# Redesigning a minibinder against an IstB-like ATP-binding domain-containing protein

The starting design is a helical minibinder of 94 residues that lies across a largely helical surface of its target, an IstB-like ATP-binding domain-containing protein from Pseudomonadota. All structures and binding outcomes here come from prediction rather than measurement.

Target sequence, possibly a single domain: MSTPAYDAGRLALMLNELSLPTIARLWPEFAERSDKEGWQATRLIGALLEHELAERAKRRIERHRAESHLGSNQDACDLRLQH

Starting binder: SLDDLKDILILAGELVIAGGNPERADRIIEEIDKKLKGVSSPEERIIYVAAIIAVIVDVLEELEEEELDEDELYEKIKKKSNKIVNKIKKLLNN

Predicted complex (target, then binder):
Amino acid sequence: MSTPAYDAGRLALMLNELSLPTIARLWPEFAERSDKEGWQATRLIGALLEHELAERAKRRIERHRAESHLGSNQDACDLRLQH
Amino acid sequence: SLDDLKDILILAGELVIAGGNPERADRIIEEIDKKLKGVSSPEERIIYVAAIIAVIVDVLEELEEEELDEDELYEKIKKKSNKIVNKIKKLLNN
Repeated sequence: MSTPAYDAGRLALMLNELSLPTIARLWPEFAERSDKEGWQATRLIGALLEHELAERAKRRIERHRAESHLGSNQDACDLRLQH
Repeated sequence: SLDDLKDILILAGELVIAGGNPERADRIIEEIDKKLKGVSSPEERIIYVAAIIAVIVDVLEELEEEELDEDELYEKIKKKSNKIVNKIKKLLNN
């Protein structure tokens, strides 16, 4: 009797337990691209991290704008990931 | 193995600390890639990738909220890494 390591339902549960909803949505697309293009693991990490940080920054900007009637300073959100 | 995952997560946190030193960062990236090559299951690799990102995000958020020196960051990285490994252990054993 084999012990299956993971299935899609368990992956979704684990990703949400880690508070990574953006990755939970995007990982199949990026895993497929990674396999097709032969990405090293850290490139896959960087790509997914960039999306997760962007979504968190959007949420932070939206909260500040709702609290401040003057609108948001959109230039305050800088992406550090370059390479 | 899960001991390997803990080592990888500590490396991920150290990558955040090393961000301004390209030579140190490159060595850490190479080590992470080397360790992840031993993970043959695609699903297990996604969990490891996600755990790495969770540590990076947590450390970056700590730096945004409080000024911490490297020793304080390293201790927090160890604690966060242990918490994530334990969480993954629980989910795999259910």

Binder helix 3 runs along a hydrophobic stretch that includes target W27, I45 and L49, and forms salt bridges with target R56 and R60. Helix 2 meets target Q40, A41 and T42, while helix 4 rests against target R10, M14, E17 and L18. Each round modifies the working design, the best binder so far.

## 1. L92->I

Binder L92, in helix 4, touches target Y6 and M14, and its backbone hydrogen-bonds to R10. The substitution brings no real change in predicted binding and is not kept. Isoleucine only grazes these residues, suggesting that the leucine's contacts contribute little.

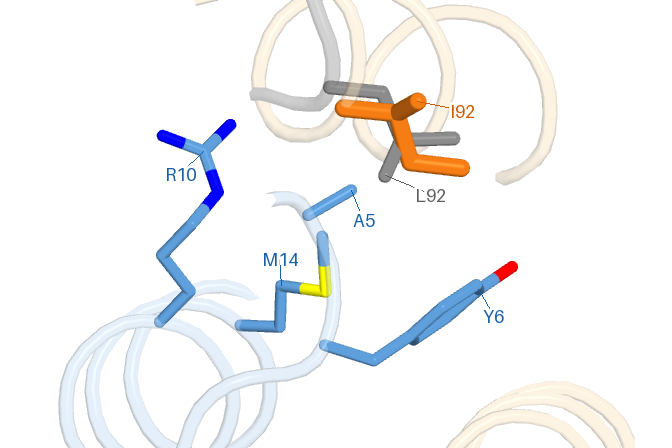
L92->I with target A5, Y6, R10 and M14, showing the old side chain in gray, the new in orange and target residues in blue. In every panel, a dashed line is a polar contact in that particular model; some don't hold up in repeat predictions, and the text doesn't count them.

## 2. A51->L

Binder A51, in helix 3, lightly brushes target L18. The binder bearing leucine is predicted to stick worse than the working design. Leucine packs against target L18, but contacts with target Q40, L11 and E17 are lost elsewhere, so the added bulk may disturb the wider fit.

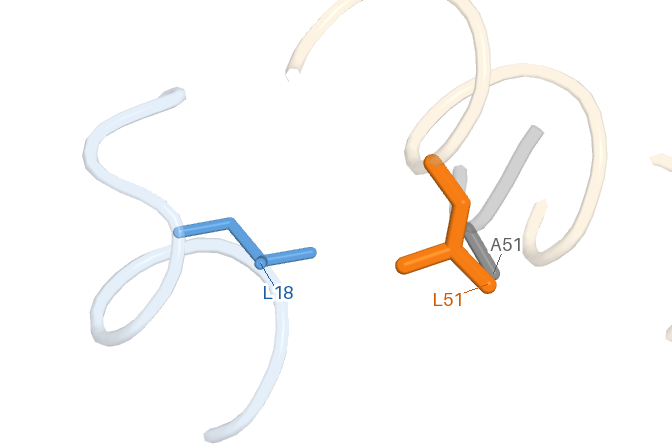
A51->L beside target L18.

## 3. D33->L + E64->I

Binder D33, in helix 2, hydrogen-bonds to the backbone of target A41 and T42 and to the T42 side chain, while binder E64 pairs with target R60. The substitutions appear to compromise predicted binding and are dropped. Neither new residue holds a contact, the pose shifts, and helix 2 loses its packing. Nonpolar side chains cannot supply these polar bonds, though either substitution could be responsible.

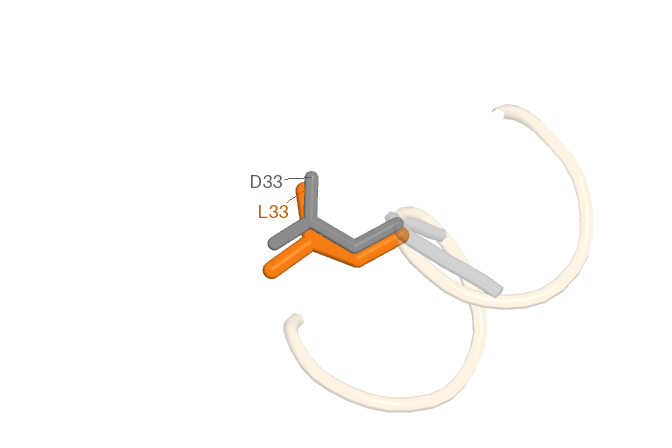
D33->L, with the old binder laid onto the new pose and no target residue near enough to draw.

## 4. E44->Y

Binder E44, early in helix 3, lies against target Y6. With tyrosine, computed binding is about level with the working design, which stays. The new ring finds no lasting partner, so the original contact seems dispensable.

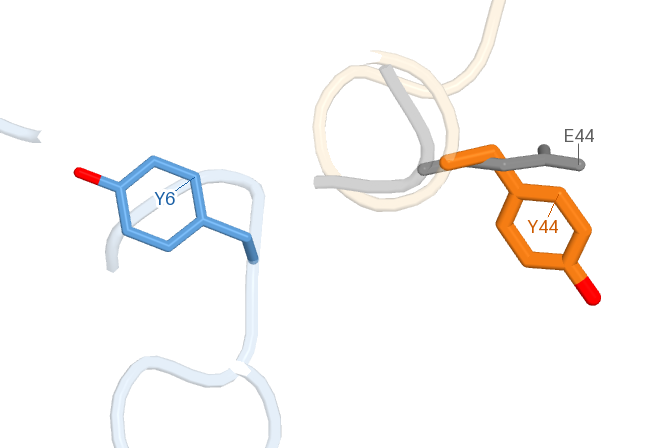
E44->Y beside target Y6.

## 5. Y48->K

Binder Y48, in helix 3, has no consistent contact with the target. The binder bearing lysine is predicted to stick better and becomes the working design. Lysine has no such contact either, so the contacts do not explain the gain.

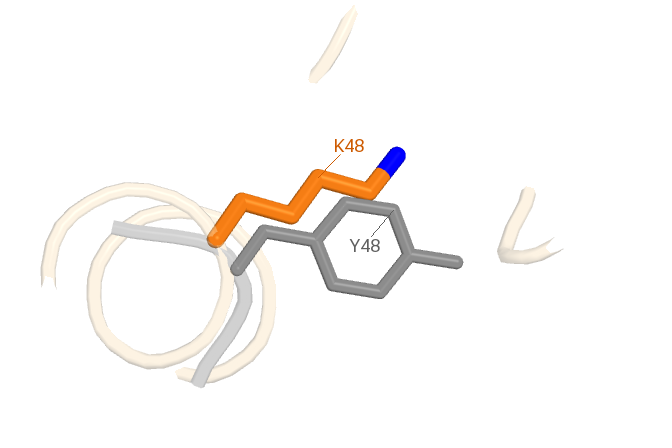
Y48->K, with no target residue near enough to draw.

## 6. I53->F

Binder I53, midway along helix 3, sits among target I23, I45, L48 and L49. Phenylalanine appears to compromise modelled binding severely. The ring reaches the same residues, but the pose shifts and helix 2 loses contacts, including the hydrogen bond to target A41. The site probably cannot take a rigid ring without displacing the binder.

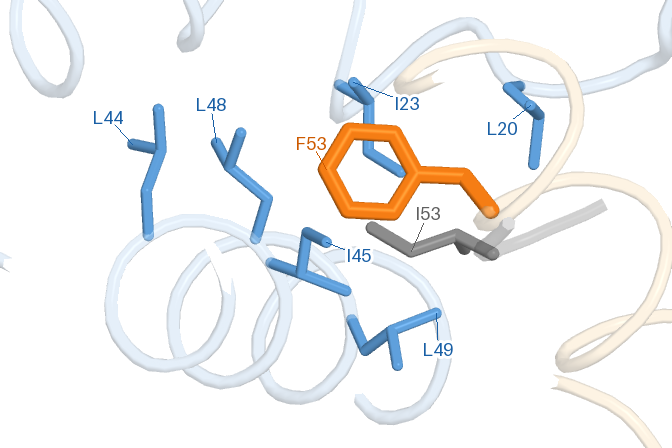
I53->F among target L20, I23, L44, I45, L48 and L49.

## 7. I53->A

The working design still has I53 in that hydrophobic cluster. Alanine gives about the same predicted binding and is not kept. Of the old partners it retains only target L49, while binder A50 and A54 gain contacts with target L15 and L18. This neighboring packing may offset the loss.

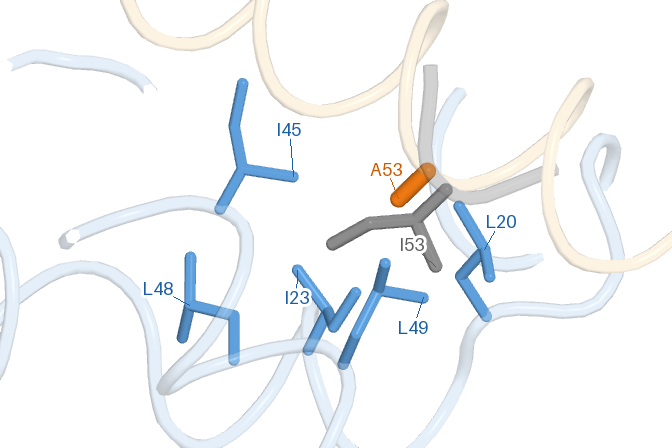
I53->A among target L20, I23, I45, L48 and L49.

## 8. V57->F

Binder V57, a turn farther along, touches target R56. The binder bearing phenylalanine is expected to stick about as well as the working design, so valine stays. The ring adds target L20, L49, E52 and L53 as partners, while binder I56 loses target L49. More contact need not mean stronger predicted binding.

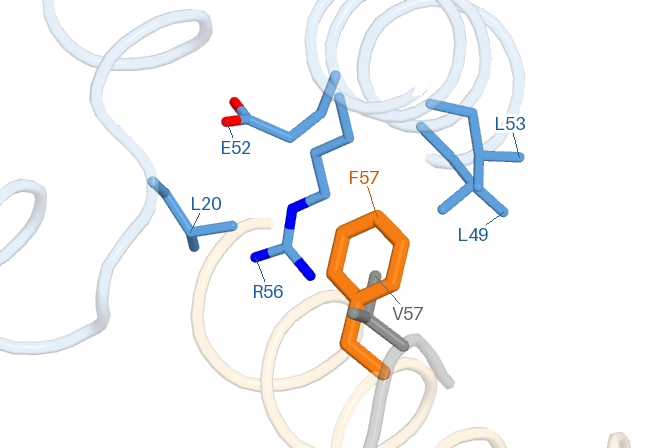
V57->F with target L20, L49, E52, L53 and R56.

## 9. E43->H + A50->Y

In helix 3, binder E43 touches target Y6 and L11, and binder A50 skims target L15, L18 and L20. Together the substitutions sharply weaken predicted binding. Histidine holds no contact, tyrosine presses against target L11, L15, I23 and W27, and the pose shifts. Crowding by tyrosine is plausible, but this round cannot separate the two effects.

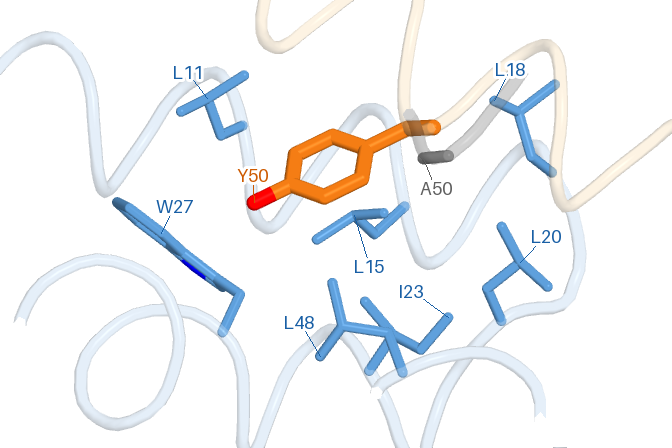
A50->Y among target L11, L15, L18, L20, I23, W27 and L48.

## 10. D33->N + I46->A

Binder D33 hydrogen-bonds to target A41 and T42, and binder I46, in helix 3, now touches target L11, W27 and A31. The pair is a predicted improvement on the working design and is carried forward. Asparagine preserves the hydrogen bonds without the charge, and alanine still reaches target L11 and W27. The pose shifts, giving helix 3 new contacts with target L15, L20 and W27, although a salt bridge to target D35 is lost. The smaller alanine may let the helix settle, but neither substitution is tested alone.

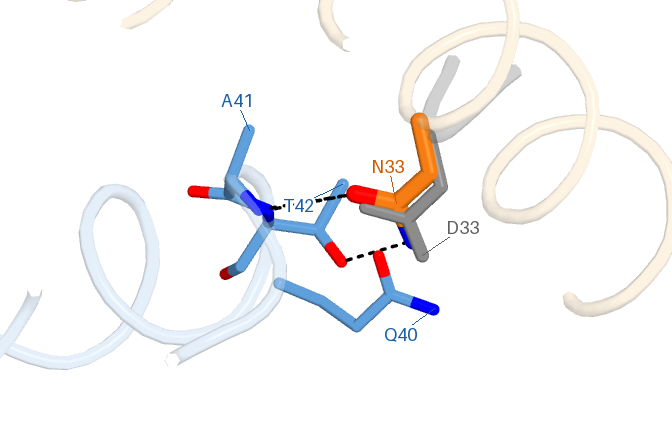
D33->N with target Q40, A41 and T42.

## 11. A50->H

Binder A50 now rests on target L15. The binder bearing histidine is predicted to stick far worse than the working design. Histidine meets target L11, L15 and W27, much as tyrosine did. Both results suggest that this hydrophobic spot poorly accommodates a large ring with polar atoms.

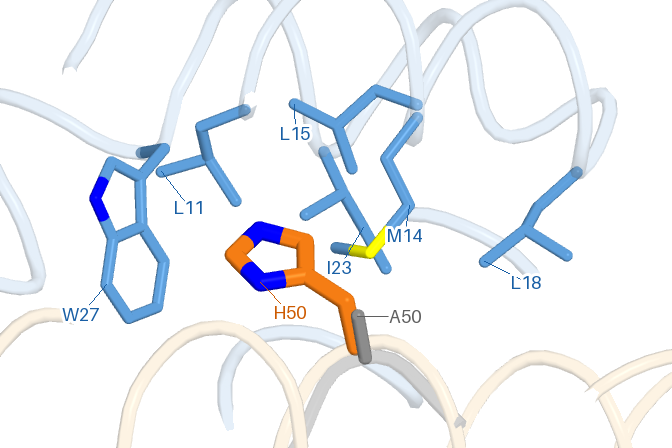
A50->H among target L11, M14, L15, L18, I23 and W27.

## 12. I53->L + L91->F

Binder I53 now contacts target L20, I23, I45 and L48, while binder L91, in helix 4, touches target M14 and E17. The substitutions appear to boost computed binding, and both join the working design. Leucine trades target L20 for L49, and binder V57 picks up the contact it leaves. Phenylalanine covers target R10, L13 and M14, and its backbone hydrogen-bonds to R10. A better-shaped aliphatic side chain, a broader aromatic contact or both could explain the gain.

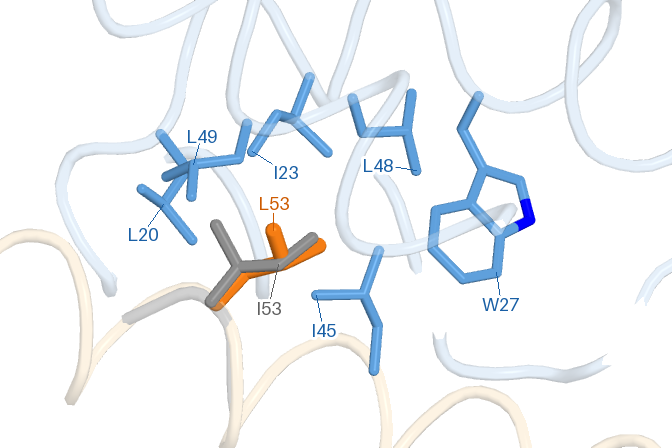
I53->L among target L20, I23, W27, I45, L48 and L49.

## 13. V49->F

Binder V49, in helix 3, nestles against target W27 and I45. The prediction for phenylalanine is a large regression from the working design. The ring adds target L44, but the pose shifts and helix 2 loses contacts with target Q40, A41 and T42. As in round 6, central bulk seems to pry at the neighboring helix.

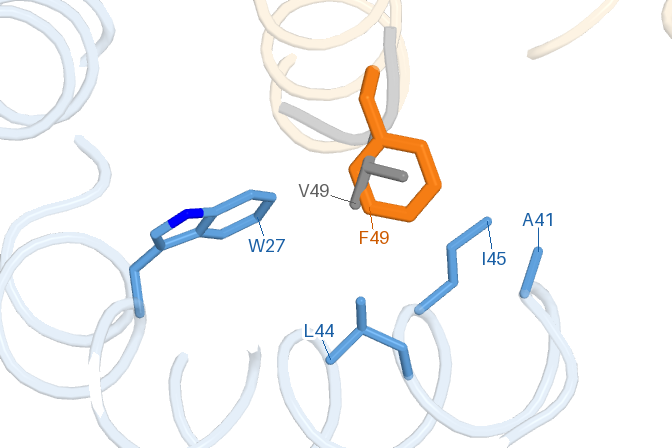
V49->F with target W27, A41, L44 and I45.

## 14. I32->F

Binder I32, in helix 2, leans on target T42. The binder bearing phenylalanine is predicted to stick much less well than the working design. The ring still touches T42, but binder N33 loses its hydrogen bond to target A41, and binder E43 loses target Y6. The larger side chain may spoil the adjacent hydrogen-bond geometry.

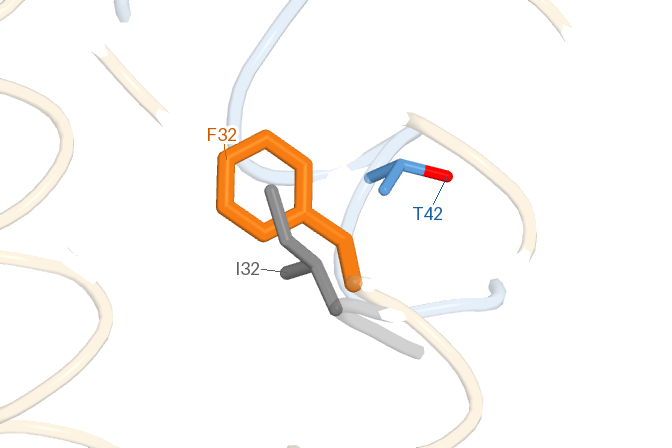
I32->F beside target T42.

## 15. I88->H + L92->W

In helix 4, binder I88 touches target M14, while binder L92 now only grazes target R10. The pair appears to compromise predicted binding and is dropped. Tryptophan reaches target M14, but histidine makes only glancing contacts, and binder F91 loses target L13 and M14. Disrupted packing around the methionine is a likely cause, and either substitution could produce it.

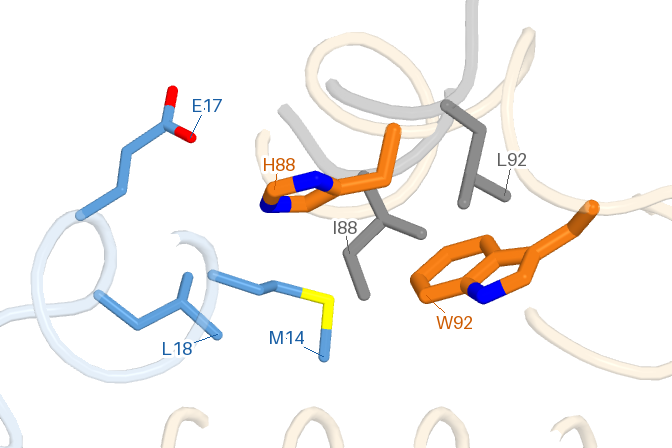
I88->H + L92->W with target M14, E17 and L18, the old binder laid onto the new pose.

## 16. L36->F + F91->A

Binder L36, in helix 2, touches target A41, and binder F91 covers target R10, L13 and M14. The computed result is a regression, so the working design stays. Binder F36 still meets target A41, whereas binder A91 scarcely reaches the target and loses the backbone hydrogen bond. Removing that ring may outweigh contacts gained elsewhere, though bulk at position 36 could also contribute.

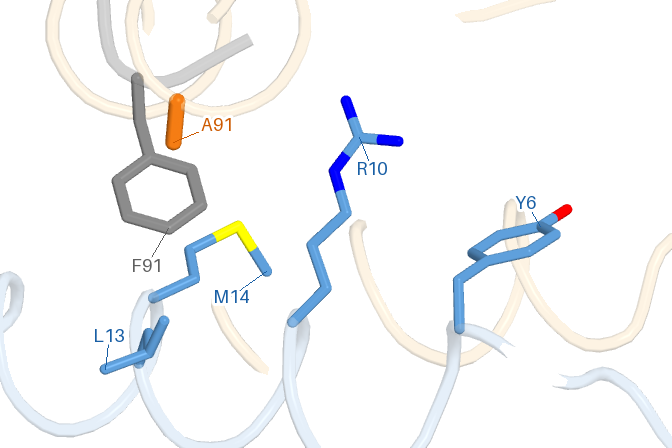
F91->A with target Y6, R10, L13 and M14.

## What the target wants from a binder

The best design comes from round 12 and carries D33->N + I46->A + Y48->K + I53->L + L91->F. Its predicted binding is far better than that of the starting design, and its interface is modelled with confidence.

Final binder: SLDDLKDILILAGELVIAGGNPERADRIIEEINKKLKGVSSPEERAIKVAAILAVIVDVLEELEEEELDEDELYEKIKKKSNKIVNKIKKFLNN

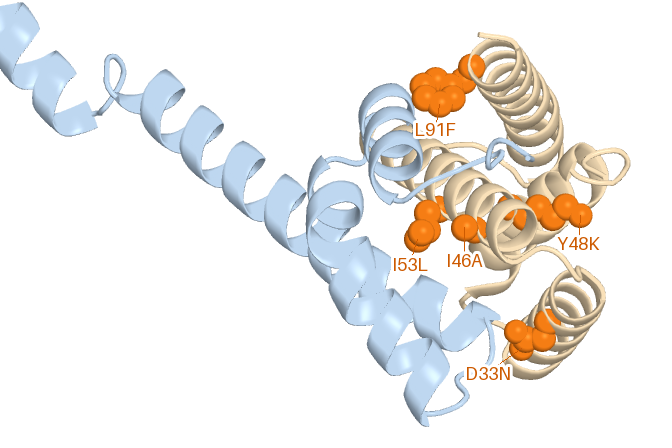
The final complex, with the target in pale blue, the binder in pale orange and side chains that differ from the start as orange spheres.

The predictions favor compact, nonpolar side chains along binder helix 3: alanine at 46, 50 and 51, valine at 49, and leucine at 53 facing target I23, I45, L48 and L49. Farther out, binder position 57 tolerates a ring, and binder E61 retains a salt bridge to target R56. Lysine is preferred to tyrosine at binder position 48, for reasons the contacts do not reveal.

On the flanks, the predictions favor a hydrogen-bonding residue such as asparagine at binder position 33, facing target A41 and T42, and hydrophobic cover for target M14 from binder I88 and F91. The support for binder N33, A46, L53, I88 and F91 comes only from paired substitutions.

The predictions disfavor rings at binder positions 32, 49, 50 and 53, and leucine at 51. At these sites, extra bulk keeps or adds local contacts but often costs others elsewhere, especially those of helix 2.